A binder for this site on the DUF433 domain-containing protein of an Acidobacteriota bacterium had to suit mixed chemistry: methionine, proline, isoleucine and leucine side chains lay among acidic and basic groups, which are costly to bury without a partner. All structures and binding outcomes here came from a model, and none was measured.

Target sequence: MAVAATSYEHIAIDENGVPQIVGANTKVVEVVVHMRASGISAEQLAVELPHLTPAQIHSAMAYYWDHKDELDADVARRREYAERMRREMGQPPIVGKLRQQGLI

Starting minibinder, 92 residues: MSFSEEEKRELWEKARKELLEKLLELKRGERSPNQPLSYSAAGSGVVVYPLPPKEGEEPMVRVQLDFPAPYAGEPPDTHRIPRDKFIEVLKQ

Computed backbone of the complex, before any changes:
């Protein structure tokens, strides 16, 4: 949930100090990592993340570039956590169920 | 971080029930389609994006199978699934 406004339309800081898109339950860093992984435009990302508009995505990217050092460090911490949790938790059980049903 | 097999089972069962409830709310028109949903335990899991309705098509969701993958620089692994079929899998 948003706690503090920023000068960027659609972008606020949540109670944990994390930049988020207002009303979308989506962190600025989530937009960044998806765009990097896919190499696509804001309009194309809005198809992939259909709860977001191109305006929200563009604002997130503007915020990112102005706070790049801080957010790159956050992405690195989240990468380390993600790699650990993949090893610990393994495949989510629903993935096996979806595969058994032929849905993936 | 370390979880017992029983702790993992409990976390995943909680995640299943919570996502199922949210998808049923969405189906009844009691939840906005404008936010992602998740099936997650300890920061691992899947993300579910309700898709905009299309004329002539049953309601669909996009499921991202490895929630952490983009943080590791990996392309998301996503699939379009009929919402009602996804709900039936969750009921199992």
């Amino acid at each position: 949930m948003a706690v503090a406004a920023t000068s960027y339309e659609h972008i606020a800081i949540d109670e944990n100090g994390v930049p988020q898109i207002v009303g979308a339950n989506t962190k600025v860093v989530e937009v960044v990592v998806h765009m990097r992984a896919s190499g696509i435009s804001a309009e194309q990302l809005a198809v992939e993340l259909p709860h977001l508009t191109p305006a929200q995505i563009h604002s997130a990217m503007a915020y990112y570039w102005d706070h790049k050092d801080e957010l790159d460090a956050d992405v690195a911490r989240r990468r380390e956590y993600a790699e650990r949790m993949r090893r610990e938790m393994g495949q989510p059980p629903i993935v096996g169920k979806l595969r058994q049903q032929g849905l993936i | 971080m370390s979880f017992s097999e029983e702790e993992k089972r409990e976390l995943w069962e909680k995640a299943r029930k919570e996502l199922l409830e949210k998808l049923l709310e969405l189906k009844r028109g009691e939840r906005s389609p404008n936010q992602p949903l998740s099936y997650s335990a300890a920061g691992s899991g899947v993300v579910v994006y309700p898709l905009p309705p299309k004329e002539g098509e049953e309601p669909m969701v996009r499921v991202q199978l490895d929630f952490p993958a983009p943080y590791a620089g990996e392309p998301p692994d996503t699939h379009r699934i009929p919402r009602d079929k996804f709900i039936e899998v969750l009921k199992q």

Each variant was made from the parent, the best design up to that point, and all mutations were in the binder.

The first variant, Y39S with P75F, was predicted to bind far worse than the starting design. Y39 had rested against target P92, P93 and I94 and hydrogen-bonded to the I94 backbone, whereas serine made no lasting contact. F75 reached target I40 and E48, and binder F3 lost target E88. Removing the tyrosine was a plausible cause, although neither mutation was tested alone.

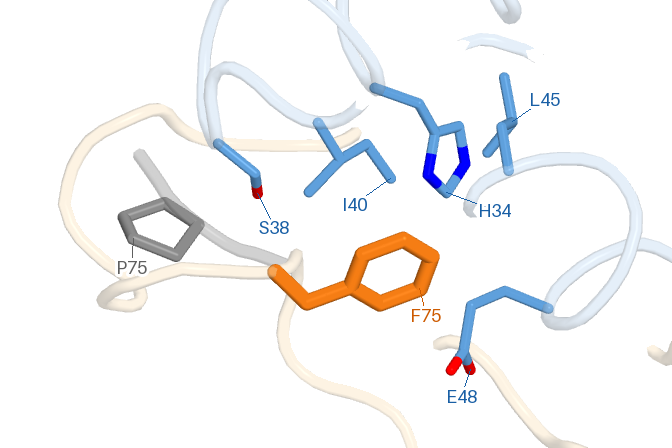
P75F near target I40 and E48, with the old binder laid onto the new pose, the old side chain gray, the new one orange and target residues blue. Each close-up shows one of several predicted models, with close polar atoms joined by dashes; some don't hold up in repeat predictions, and the text doesn't count them.

Q35E with V89I scored below the parent. Glutamate gave up the glutamine's hydrogen bond to the backbone of target G23 and its contact with A24. I89 still met target K97 and Q101 but no longer L98, so either mutation could have contributed.

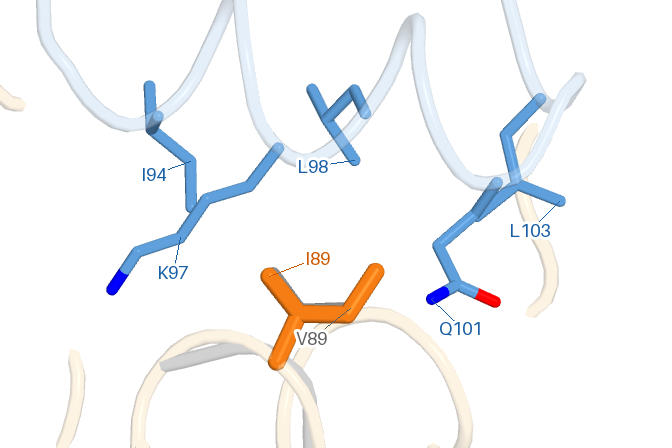
V89I among target K97, L98 and Q101.

A42V with P68N was predicted to stabilize the complex, and this variant became the parent. A42 had touched target M89 and made a backbone hydrogen bond to Y81; valine lay against both M85 and M89. N68 sat on target A82 as the proline had. Better coverage of the methionines may have helped, but the gain belonged to the pair.

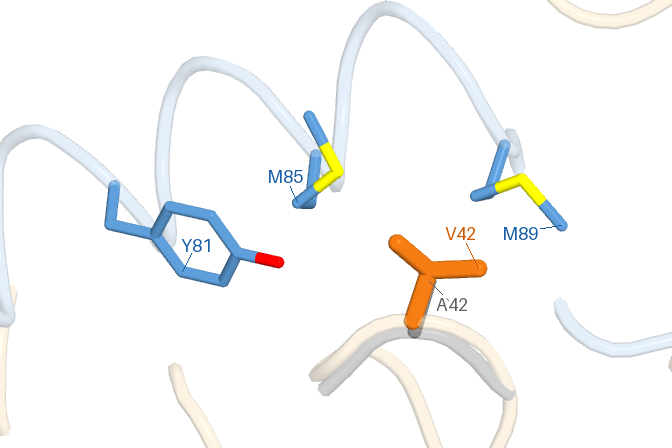
A42V beside target Y81, M85 and M89.

Q64E was predicted to be helpful and was carried forward. Glutamate kept the glutamine's hydrogen bond to target H34 and also packed against that histidine. A carboxylate may have been the stronger acceptor for the imidazole, enough to outweigh contacts lost elsewhere.

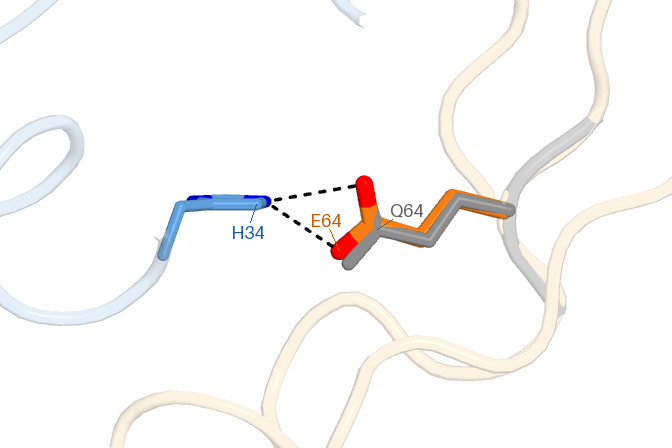
Q64E next to target H34.

E74A scored about level with the parent and was not kept. The salt bridge from E74 to target R86 disappeared, and alanine only grazed target A37, while binder Y71 gained target V75 and R79. Either the bridge was worth little or the new packing made up for it.

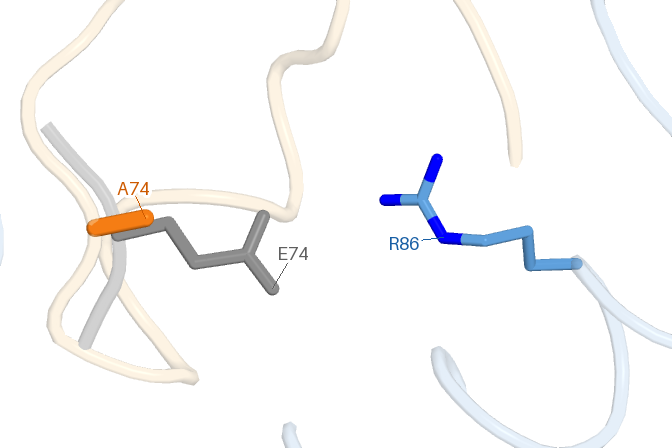
E74A with target R86.

F3W was predicted to be harmless but brought no gain, so phenylalanine stayed. F3 had contacted target E88 through packing and a backbone hydrogen bond; tryptophan leaned on target M89 instead, and binder N68 picked up target R86. The trade appeared to be even.

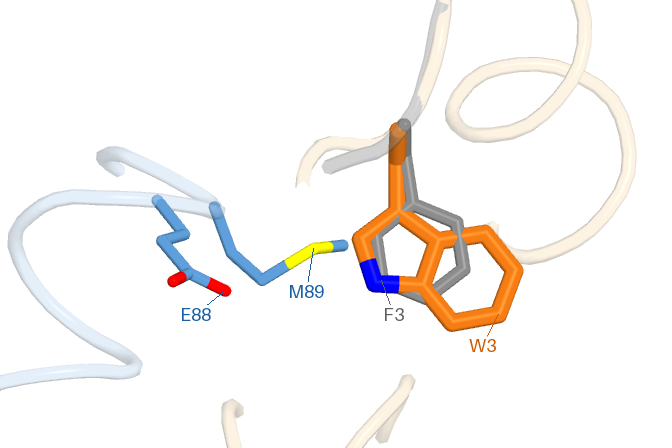
F3W beside target E88 and M89.

Combining E74K with Q92F left predicted binding about the same, and the parent stood. Lysine broke the salt bridge to target R86, and binder Y71 again gained target V75 and R79. Position 92 only brushed the target with either side chain, which probably left the new ring little to cover.

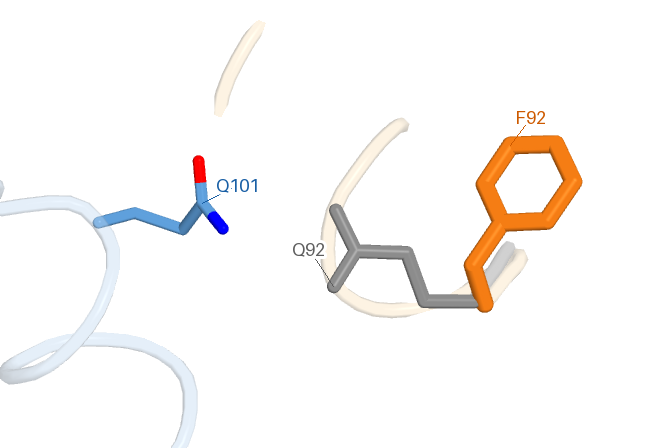
Q92F near target Q101.

Y71G was predicted to destabilize the complex severely. The tyrosine had nestled against target V29, V33 and R78, with a backbone hydrogen bond to R79, and glycine held none of these. Neighboring binder P70 also lost target H34. The ring probably served as an anchor, and glycine may also have loosened its short helix.

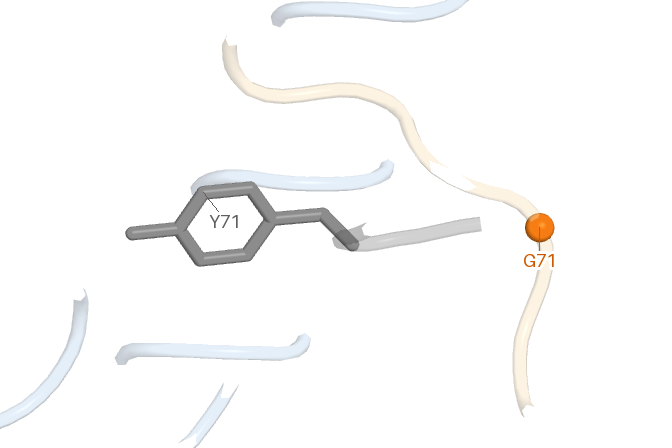
Y71G, with the old binder laid onto the new pose and no target residue close enough to draw.

With F3L and R62Y, the design was less likely to bind, by the model. Leucine lost the hold of F3 on target E88 and scarcely reached M89. R62 had hydrogen-bonded to the backbones of target V47 and E48 and formed a salt bridge with E48, whereas tyrosine merely lay against E48. The two effects could not be separated.

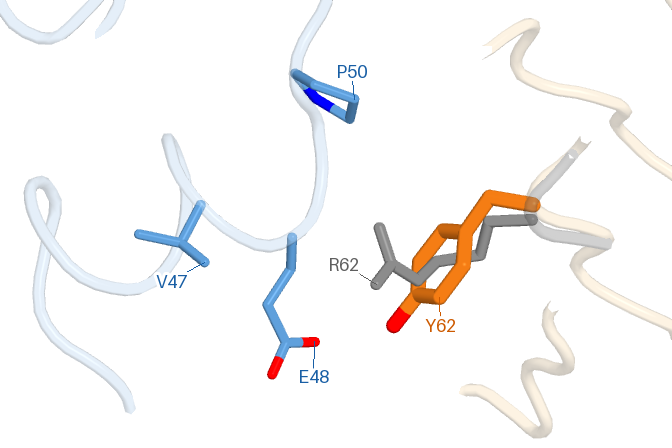
R62Y near target V47, E48 and P50.

G43S was predicted to be harmless, with no advantage to carry forward. Serine settled against target Y81, which glycine had hardly touched, and binder Q35 regained target A24. The loop apparently had room for a small side chain.

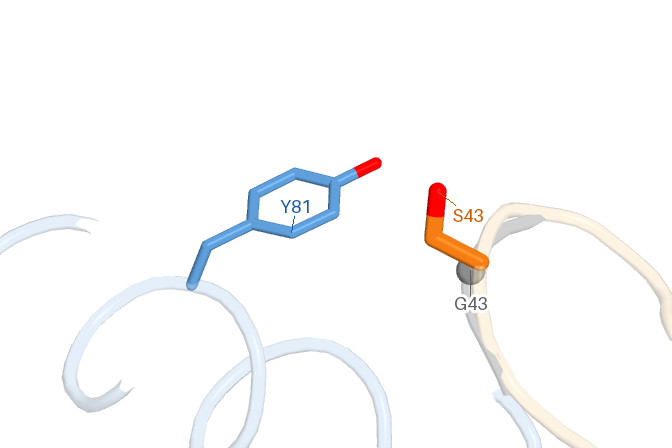
G43S beside target Y81.

G43I with V89Y scored far below the parent. Isoleucine made only glancing contact with target M89, while Y89 added target I94 to the valine's K97 and L98. Binder Y39, however, lost target P93 and its hydrogen bond to the I94 backbone, and binder F3 lost its bond to target E88. Extra bulk at either position may have displaced these contacts.

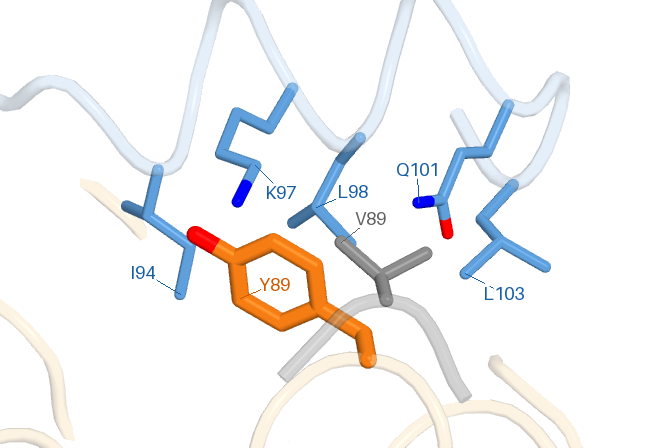
V89Y among target I94, K97 and L98.

Q35E paired with F86Y made no clear difference to predicted binding and was set aside. Position 35 exchanged its hydrogen bond to target G23 for contact with N25. Y86 kept target L98 but lost I94, which binder V89 picked up. Glutamate at 35 was thus tolerated in this setting.

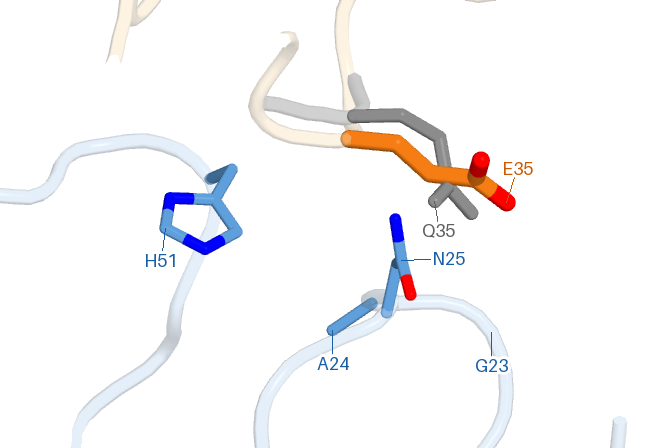
Q35E near target G23, A24, N25 and H51.

V47R with E74K was predicted to bind better and became the parent. V47 had made no consistent contact, but arginine reached from its strand to form a salt bridge with target E30. K74 gave up the bridge to target R86, and binder Y71 gained target V75 and R79. Since the earlier variant containing E74K had been neutral, the new bridge was the likelier explanation, although V47R was never tested alone.

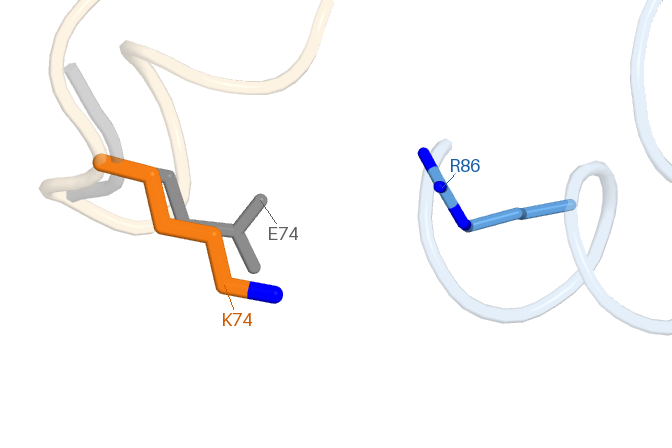
E74K with target R86.

G45A together with P75F was predicted to be harmful. G45 had skimmed target P92, and alanine found no stable partner. F75 pressed on target A37 and S38, which proline had only grazed, but binder P76 lost target H34 and binder V42 lost a backbone hydrogen bond to target Y81. Replacing either glycine or proline could have shifted the backbone.

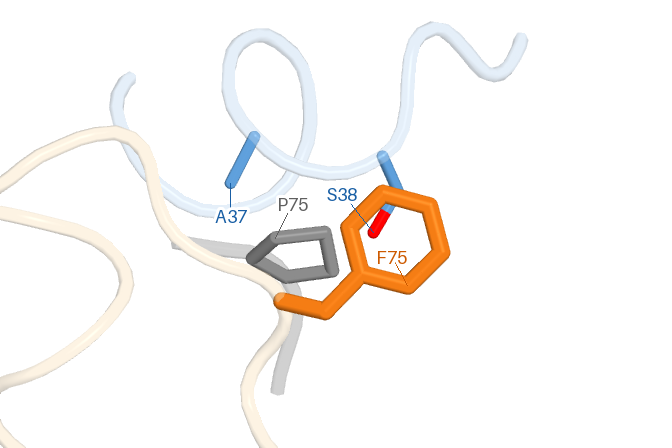
P75F beside target A37 and S38.

L90E scored about the same as the parent, and leucine was retained. Both side chains lay against target I94, glutamate presumably through its methylene groups. Binder Q92 lost a hydrogen bond to target Q101, while binder P36 gained one to target N25.

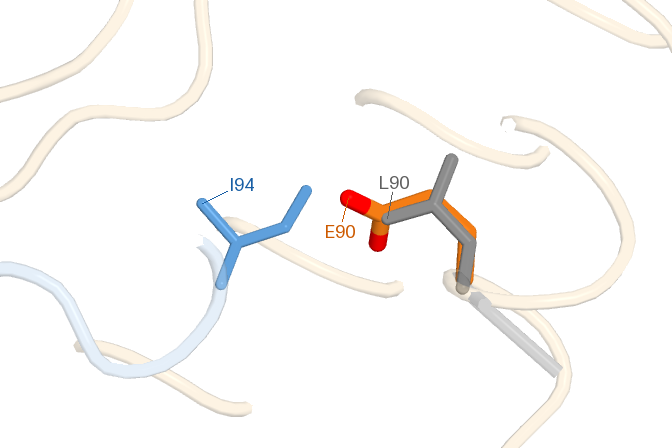
L90E next to target I94.

R62M left the design about as likely to bind, by the model, and was not adopted. Methionine lost the salt bridge and backbone hydrogen bond to target E48 and made little contact of its own. Those bonds may have been worth little, or were offset as binder Q35 and P36 gained contacts around target G23 and N25.

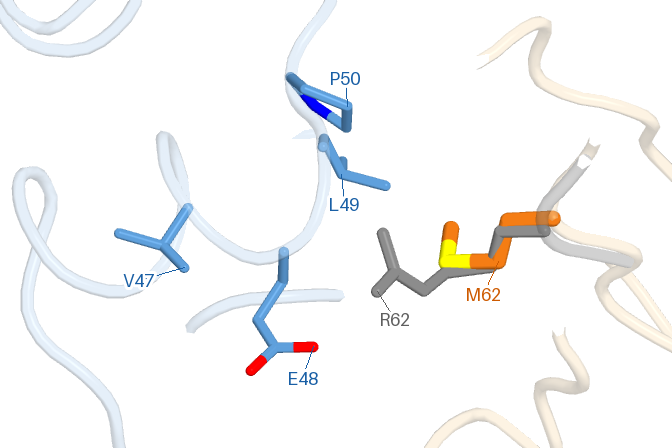
R62M near target V47, E48, L49 and P50.

K74R was predicted to be neutral, so lysine remained. Lysine had only brushed target A37, and arginine brought its positive charge close to target R86. Any repulsion seemed too weak to matter.

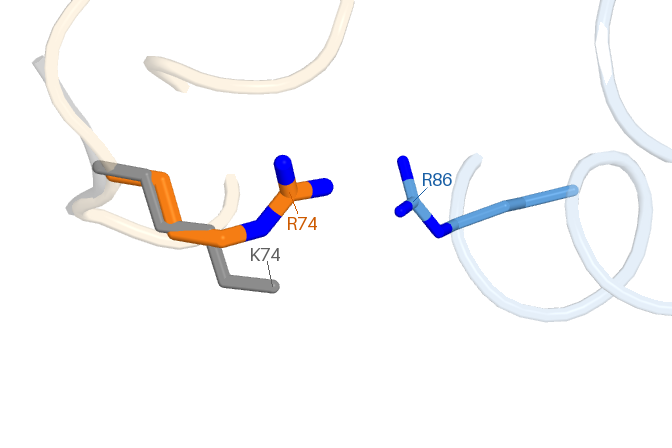
K74R with target R86.

K74F scored on a par with the parent and was not kept. Like lysine, phenylalanine hardly touched target A37, suggesting that the ring had no surface to bury there.

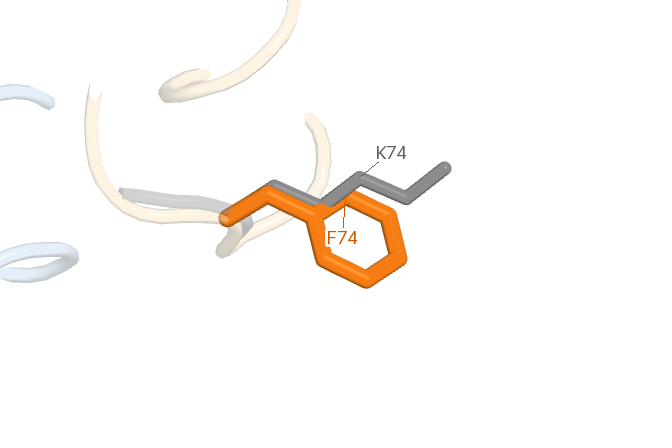
K74F, with no target residue close enough to draw.

The best design carried A42V, V47R, Q64E, P68N and E74K. It was predicted to bind far better than the start, with a confidently modelled interface.

Final sequence: MSFSEEEKRELWEKARKELLEKLLELKRGERSPNQPLSYSAVGSGVRVYPLPPKEGEEPMVRVELDFNAPYAGKPPDTHRIPRDKFIEVLKQ

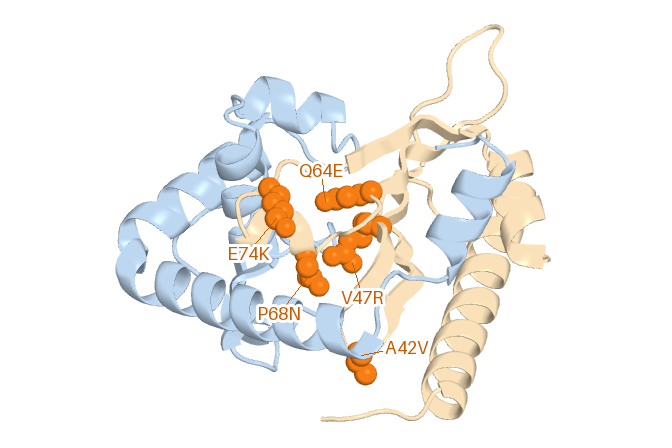
The final complex, with the target pale blue, the binder pale orange and side chains that differ from the start as orange spheres.

The predictions favored a binder with tyrosines on two separate patches: Y71 against target V29, V33, V75, R78 and R79, and Y39 along target P92 to I94. The evidence was direct for Y71, while Y39 was changed only in a pair. Nonpolar side chains supported them, with binder F3, W12 and V42 around target M89, and binder I81, F86 and V89 around target L98. Among polar contacts, the model preferred glutamate at binder position 64, facing target H34. Arginine at 47, facing target E30, was favored in company with K74, as was valine at 42 with N68.

Binder position 74 accepted varied chemistry, and the salt bridges from binder E74 and R62 could each be removed at no clear predicted cost. The clearest change to avoid was stripping the ring from Y71. The predictions also went against Y39S, F3L with R62Y, bulk at 43, larger side chains at 89, alanine at 45 and phenylalanine at 75, although each was seen only in double mutants.